Interviewer: What is the target?

Designer: It is an AAA domain-containing protein from Sinosporangium album, and the chain used here may be just one domain of it. Proteins of this family typically bind ATP.

Interviewer: Here are the two chains the discussion starts from, the second being a 72-residue minibinder.
Target sequence: MLPSVRTFIFIAGAPGVGKSTTAQLLRDRLDSPLFEFGWIPEFRNTGTRLTTYREDEALAFENLALVAKNYARHGFKNIIITDLEDKRIGELAEVYADYDYALFTLRMKDQGLLRRVC
Starting binder sequence: QEEEEEEEEEDGLLRRRFKLADYEIEITSNGDVNAILAEFLEAVKEQIEEQGQKISDEDFEKVKKAVEKRFN

A model of the two together, with the target as the first chain:
Amino acid sequence: MLPSVRTFIFIAGAPGVGKSTTAQLLRDRLDSPLFEFGWIPEFRNTGTRLTTYREDEALAFENLALVAKNYARHGFKNIIITDLEDKRIGELAEVYADYDYALFTLRMKDQGLLRRVC
Amino acid sequence: QEEEEEEEEEDGLLRRRFKLADYEIEITSNGDVNAILAEFLEAVKEQIEEQGQKISDEDFEKVKKAVEKRFN
């Protein structure tokens, strides 16, 4: 019962910075839900119209927010969300305005870290 | 010498930056993060060490205390 818990925890950073690993480790430590943006299913655009990448991404971002907020409505806290596109990071204050959230951004000072993991 | 990495932002958003090993970490929040901060730092440390970097326990504890102190 900590009054300082957040409803949402966002983990951001460039590809290869370790944000998915950090998110999974944090989930295990907090025993909380985890949503990676890439887990949101793509809908088939068969037989009606082709959608652009931007349209697919925008819909997936909207769907992720709906799903994550539904968990919040069911009493979950410290809901971890990662793998959002960079432009969506700037939108969190508006999209999640009614919720307590924290955004943790990881950056490498030397770019190229984990560039092949090899 | 003095460090002015902390920034207060408009509209109740708090923003802090700190360094750990080769990483820069920025925390932005619309409120207190103390309940999760220690667990987040532990997760980051473990992730960094899985990549093969070493963080001394002494350096890590200094960062934890500095960050936690500033968020209170």
Where on the target does the binder sit?

Designer: On a surface with two parts. One is a target strand running from Y101 to M108, with I9 and I11 on a neighbouring strand. The other is a target helix carrying T21, T22, L25, L26, R29 and L30. Target loops add V5, R6, V17, G18 and K109 at the edges. The binder lays its third strand, Y23 to I27, along the target's Y101 to M108 strand, and the two are joined by backbone hydrogen bonds. Its first helix, with I36, F40 and A43, covers the greasy patch between target strand and target helix. Structures and outcomes alike come from computation here; nothing is measured, so whether any of these designs really binds is unknown.

Interviewer: Start at the edge of the sheet. D22 is a binder loop residue just before the third strand. What does D22E do?

Designer: Predicted affinity is essentially unchanged, so the parent sequence stays as it is. D22 shares a backbone-to-backbone hydrogen bond with the target's K109, and E22 keeps it. The replacement adds length but preserves the negative charge, which probably explains why so little changes.

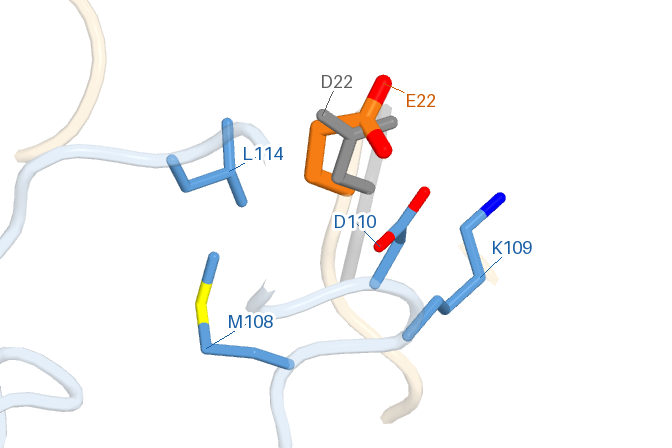
Close-up of D22E, with the old side chain in gray, the new one in orange and target residues M108, K109, D110 and L114 in blue. Here and below, any dashes link polar atoms that lie close in one sampled model; only those that persist from model to model count as bonds in the text.

Interviewer: Next, the binder's first helix. E46 faces the target helix; the replacement is E46N.

Designer: The predicted effect is neutral, and the parent sequence is kept. E46 lies against the target's L25 and forms a salt bridge with R29. N46 is shorter and uncharged, and makes only slight contact with either residue. The salt bridge therefore seems to add little here, at least on its own.

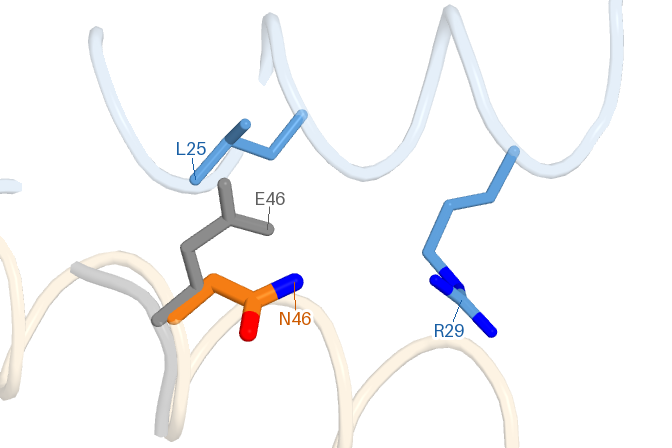
Close-up of E46N beside target residues L25 and R29.

Interviewer: T28 sits in the binder loop that follows the third strand. What about T28Y?

Designer: Predicted affinity is lower, and the mutant is dropped. T28 touches the target's L103 and shares a backbone-to-backbone hydrogen bond with it. Y28 keeps both and adds contact with Y101, while A35, I36 and L37 of the binder pick up contacts with P3, V5 and F104. More contact does not mean a better prediction here. The large aromatic ring may simply be too bulky for this spot, though the contacts alone don't prove it.

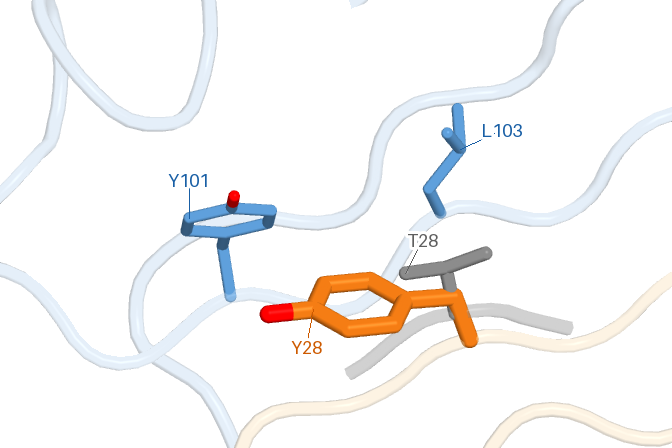
Close-up of T28Y beside target residues Y101 and L103.

Interviewer: Now I25, in the middle of the binder's third strand. The replacement is I25D.

Designer: The predicted effect is strongly negative, and the parent sequence keeps I25. That isoleucine rests on the target's L106, one greasy side chain against another. With D25 the model no longer places the binder reliably, so there are no new contacts to read. The likely reason is that a charged side chain is a poor partner for leucine.

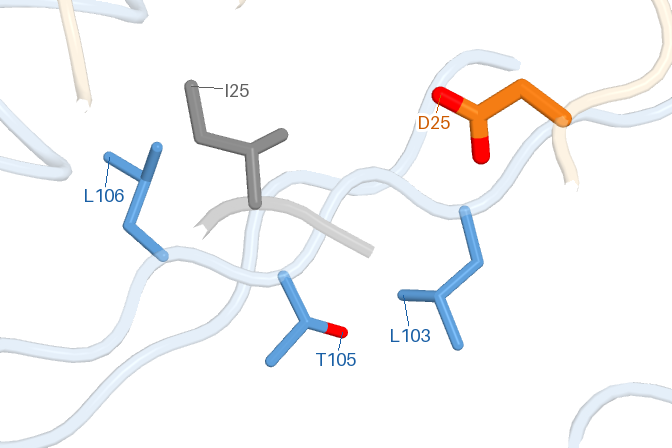
Close-up of I25D, laid onto the earlier design's pose, beside target residues L103, T105 and L106.

Interviewer: D32 is in the loop leading into the first helix, near the target's R6. What does D32P give?

Designer: Predicted affinity barely moves, and the mutant is not carried forward. D32 uses its backbone to hydrogen-bond with R6, and P32 does the same. Elsewhere, I36 gains contact with V5 and R6, and F40 with L106, yet these extras bring no visible benefit. Keeping the backbone bond fits the flat result.

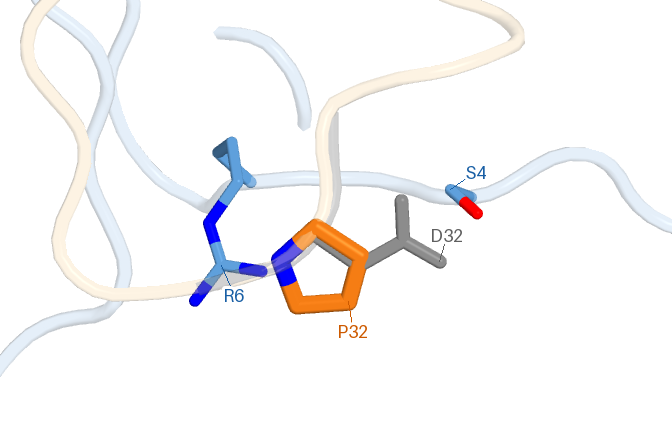
Close-up of D32P beside target residues S4 and R6.

Interviewer: Its neighbour G31 has no side chain to speak of. What happens with G31E?

Designer: No real change in predicted affinity, so G31 remains. The glycine only grazes the target's R6. E31 forms a salt bridge with R6, but it also lies against D100, which carries the same negative charge. Meanwhile S29 loses its hydrogen bond to the backbone of Y101, and N30 loses its bond to R6. Gains and losses may cancel out.

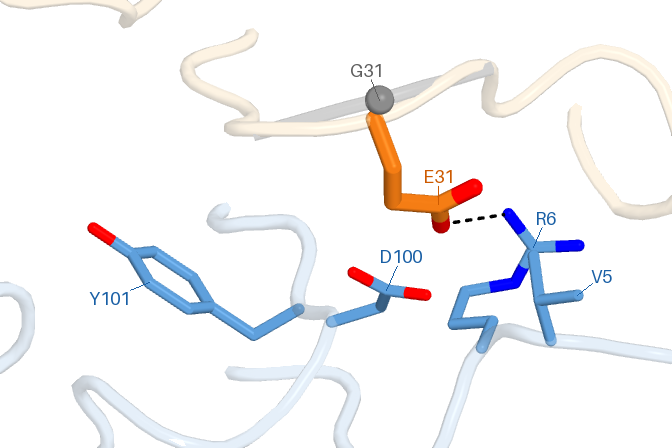
Close-up of G31E beside target residues V5, R6, D100 and Y101.

Interviewer: Further along the helix is E50. The replacement is E50Q.

Designer: The predicted effect is neutral, and E50 stays in the parent sequence. Both side chains make only faint contact with the target's T21 and L25. Removing the charge at such a loosely engaged position probably matters little.

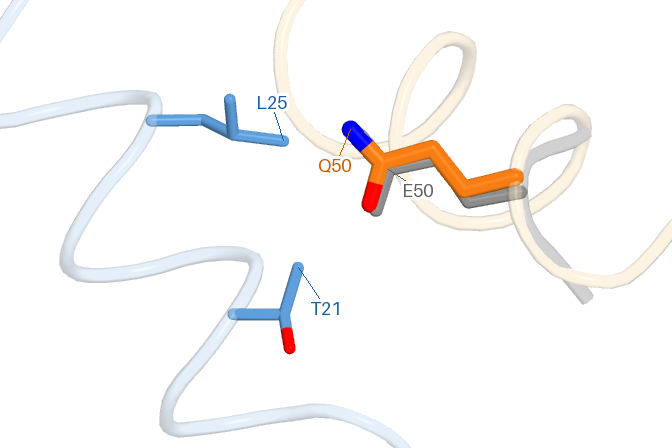
Close-up of E50Q beside target residues T21 and L25.

Interviewer: A43 is a small residue on the helix face that meets the target. What about A43R?

Designer: Predicted affinity is lower, and A43 is retained. The alanine nestles against the target's L25 and L26. R43 still reaches both, but it also lies against R29, another positive charge. Around it, E39 loses contact with R29 and L30, and F40 trades L26 for I11. A long, charged side chain probably suits this tight, greasy spot less well than a small one.

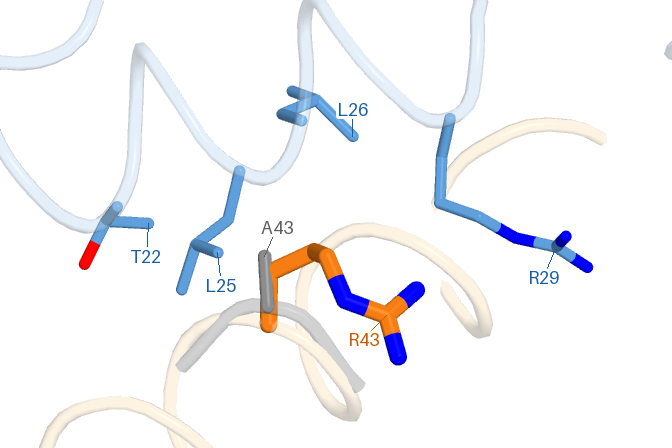
Close-up of A43R beside target residues T22, L25, L26 and R29.

Interviewer: Back to position 50, this time with an aromatic ring: E50Y.

Designer: Predicted affinity again stays about level, and the parent sequence is unchanged. E50 has only faint contact with T21 and L25, and Y50 has no lasting contact with the target at all. Together with E50Q, this suggests a position that tolerates quite different side chains because it does little at the interface.

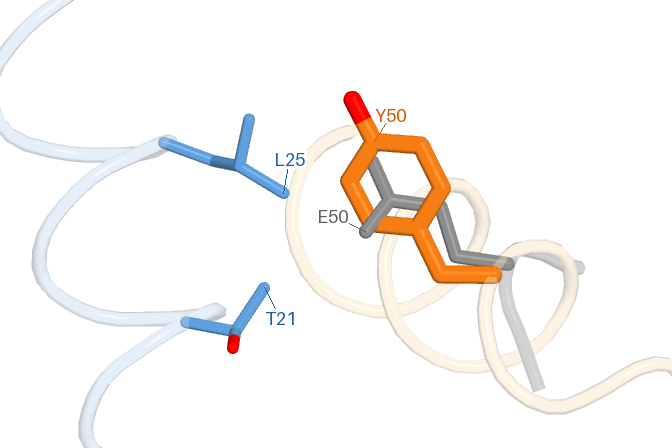
Close-up of E50Y beside target residues T21 and L25.

Interviewer: On the binder's second strand, K19 sits near the target's K109, so two positive charges are close together. What does K19Y do?

Designer: It leaves predicted affinity about where it was, and K19 stays. The lysine lies against K109 despite the matching charge. Y19 lies there too, without the charge clash. Removing that repulsion brings no visible gain, so it is probably a minor cost at this edge.

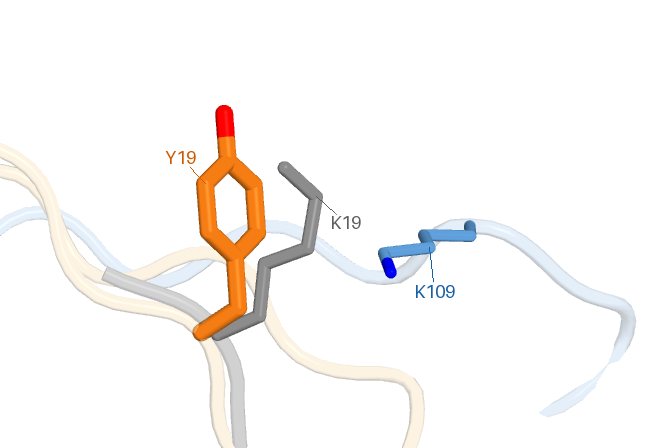
Close-up of K19Y beside target residue K109.

Interviewer: Q51 is near the target's V17 and G18. The replacement is Q51S.

Designer: The predicted effect is neutral, and Q51 is kept. The glutamine only brushes V17 and G18, while the shorter S51 makes no lasting contact. There is little to lose here, which fits the result.

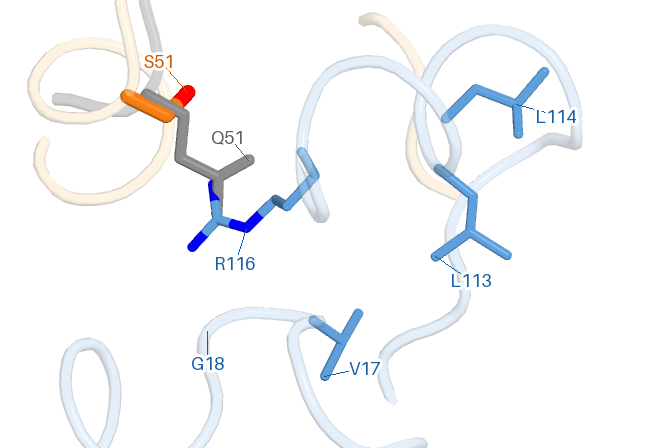
Close-up of Q51S beside target residues V17, G18, L113, L114 and R116.

Interviewer: I27 ends the binder's third strand, resting on the target's F104. What about I27D?

Designer: Predicted affinity is higher, and this mutant becomes the new parent sequence. D27 still rests on F104, as I27 does. Nearby, S29 moves its hydrogen bond from the backbone of Y101 to that of L103, and V33 gains contact with A102 and F104. On the other side of the ledger, Y23 loses its hydrogen bond to the backbone of V17, and T28 loses its side-chain contact with L103. The contacts don't clearly explain the gain, since an acid beside an aromatic ring is not an obvious improvement.

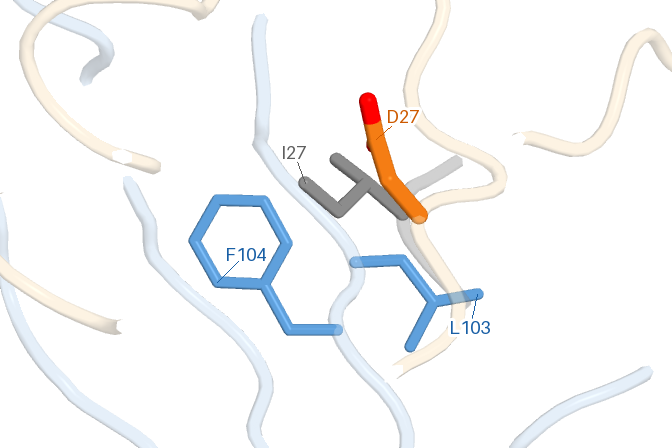
Close-up of I27D beside target residues L103 and F104.

Interviewer: With D27 in place, take S29, in the loop just after the strand. What does S29E do?

Designer: Predicted affinity is lower, so S29 stays and D27 is still the only change carried forward. S29 rests against the target's A102 and hydrogen-bonds to the backbone of L103. E29 makes no lasting contact with the target. Losing both interactions is the likely cause, as the larger, charged side chain doesn't replace them.

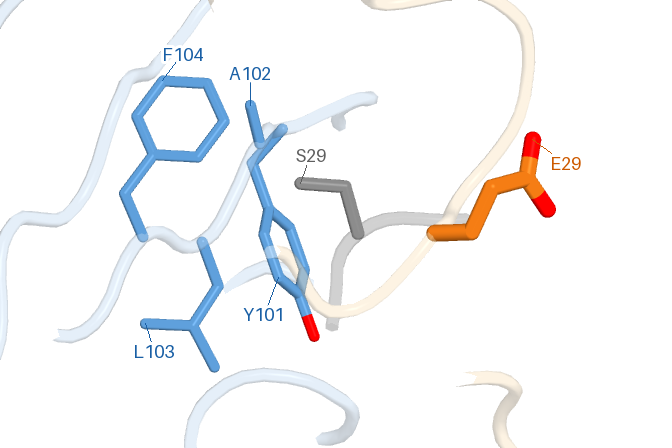
Close-up of S29E beside target residues Y101, A102, L103 and F104.

Interviewer: E42 is on the helix beside the target's R29. The replacement E42K reverses its charge.

Designer: Even so, predicted affinity holds steady, and the parent sequence is unaltered. E42 lies against R29 without a salt bridge. K42 lies there as well, now with a matching positive charge nearby. The sign of the charge seems to count for little at this position.

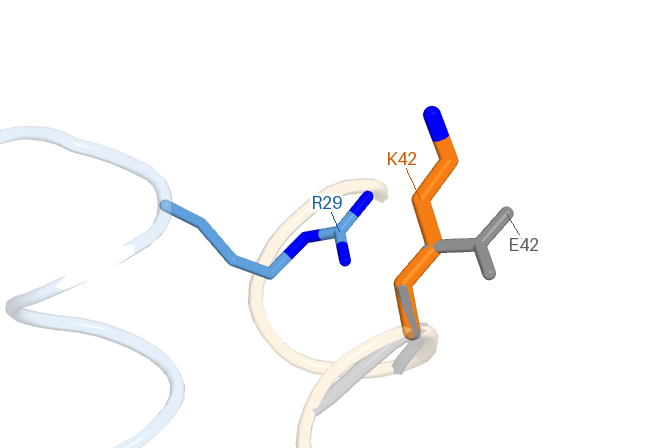
Close-up of E42K beside target residue R29.

Interviewer: And at the same position, with no charge at all: E42I?

Designer: The predicted effect is neutral once more, and E42 remains. I42 keeps the contact with R29. Around it, N30 gains a hydrogen bond to the backbone of Y101, and E46 gains a salt bridge with R29 but gives up its contact with L25. Acid, base and greasy side chain all perform alike, so position 42 looks permissive.

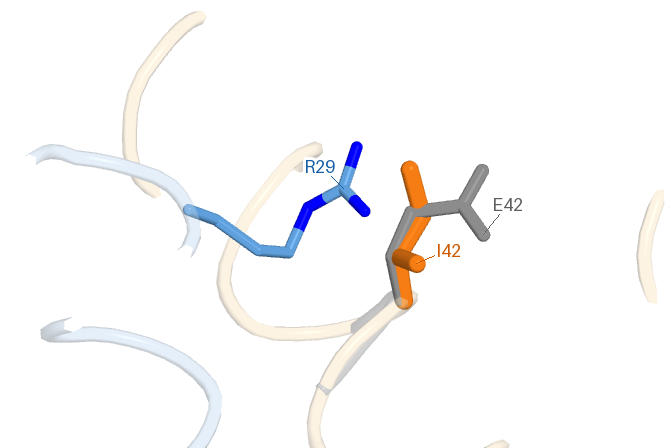
Close-up of E42I beside target residue R29.

Interviewer: Position 32 comes up again, now on the parent sequence with D27. What does D32N do?

Designer: Predicted affinity is higher, and N32 joins D27 in the parent sequence. D32 makes a backbone hydrogen bond to the target's R6, whereas N32 only skims that residue. On paper that is a loss, so the contacts don't explain the improvement. D32P, tried before D27 was present, keeps the bond and gains nothing.

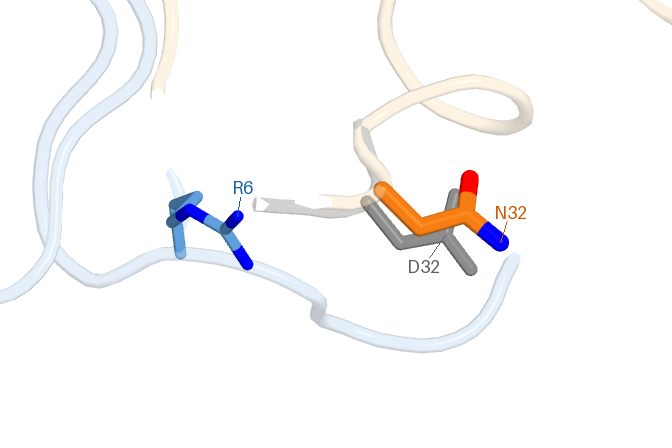
Close-up of D32N beside target residue R6.

Interviewer: I25 also returns, with a longer acid: I25E.

Designer: The predicted effect is strongly negative, and I25 stays. The isoleucine's contact with L106 disappears, E25 finds no lasting contact, and the whole binder is modelled in a different pose. As with I25D, a likely reason is that an acid cannot stand in for a greasy side chain against L106.

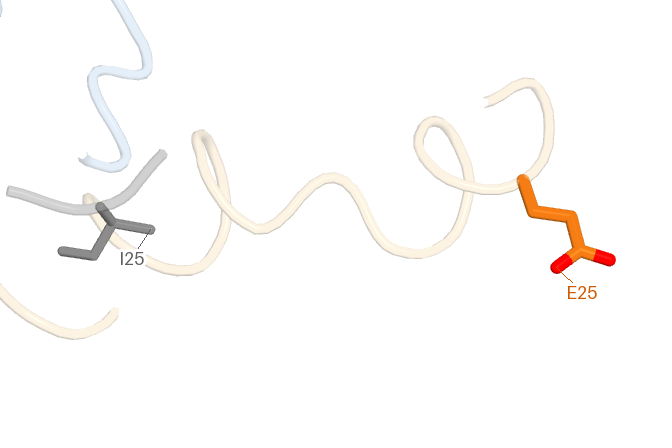
Close-up of I25E, with the old binder laid onto the new pose; no target residue is close enough to be drawn.

Interviewer: Which design is the overall best?

Designer: The I27D/D32N mutant, whose predicted affinity is far higher than the starting design's. Its interface is modelled with confidence, and the central features remain: the paired strands, I25 on L106, and I36 and F40 against F104.
Final binder sequence: QEEEEEEEEEDGLLRRRFKLADYEIEDTSNGNVNAILAEFLEAVKEQIEEQGQKISDEDFEKVKKAVEKRFN

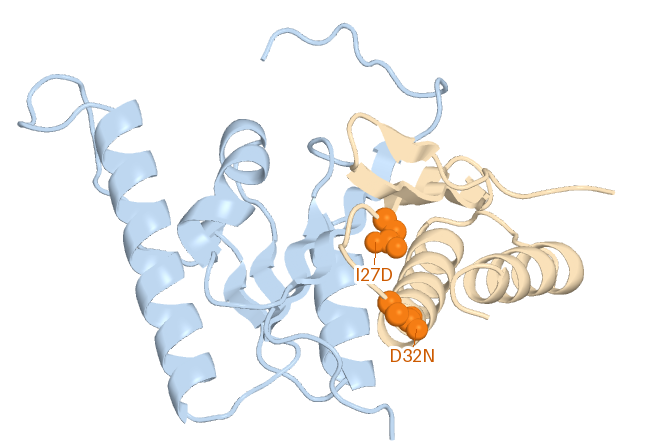
The whole final complex, with the target in pale blue, the binder in pale orange and the side chains that differ from the start as orange spheres.

Interviewer: So what does this target want from a binder?

Designer: The predictions favor a strand that pairs with the target's Y101 to M108 strand and carries a greasy side chain at position 25, facing L106. Both acids tried there are strongly unfavorable. Position 27, two residues along, is different: aspartate beside F104 is favored over isoleucine, for reasons the contacts leave open.

In the loop after the strand, the predictions favor modest side chains: threonine over tyrosine at 28, and serine over glutamate at 29, where it holds A102 and the backbone of L103. At 32, asparagine is favored over aspartate with D27 present, again without a clear cause.

On the helix, a small residue at 43 suits L25 and L26 better than arginine does. I36 and F40 supply greasy contact around F104, though no replacement tests either one. Positions 19, 22, 42, 46, 50 and 51 tolerate the changes tried, so they offer room to adjust other properties. What the predictions advise against is an acid facing L106, bulk at 28 or 43, and judging a design by its number of contacts alone.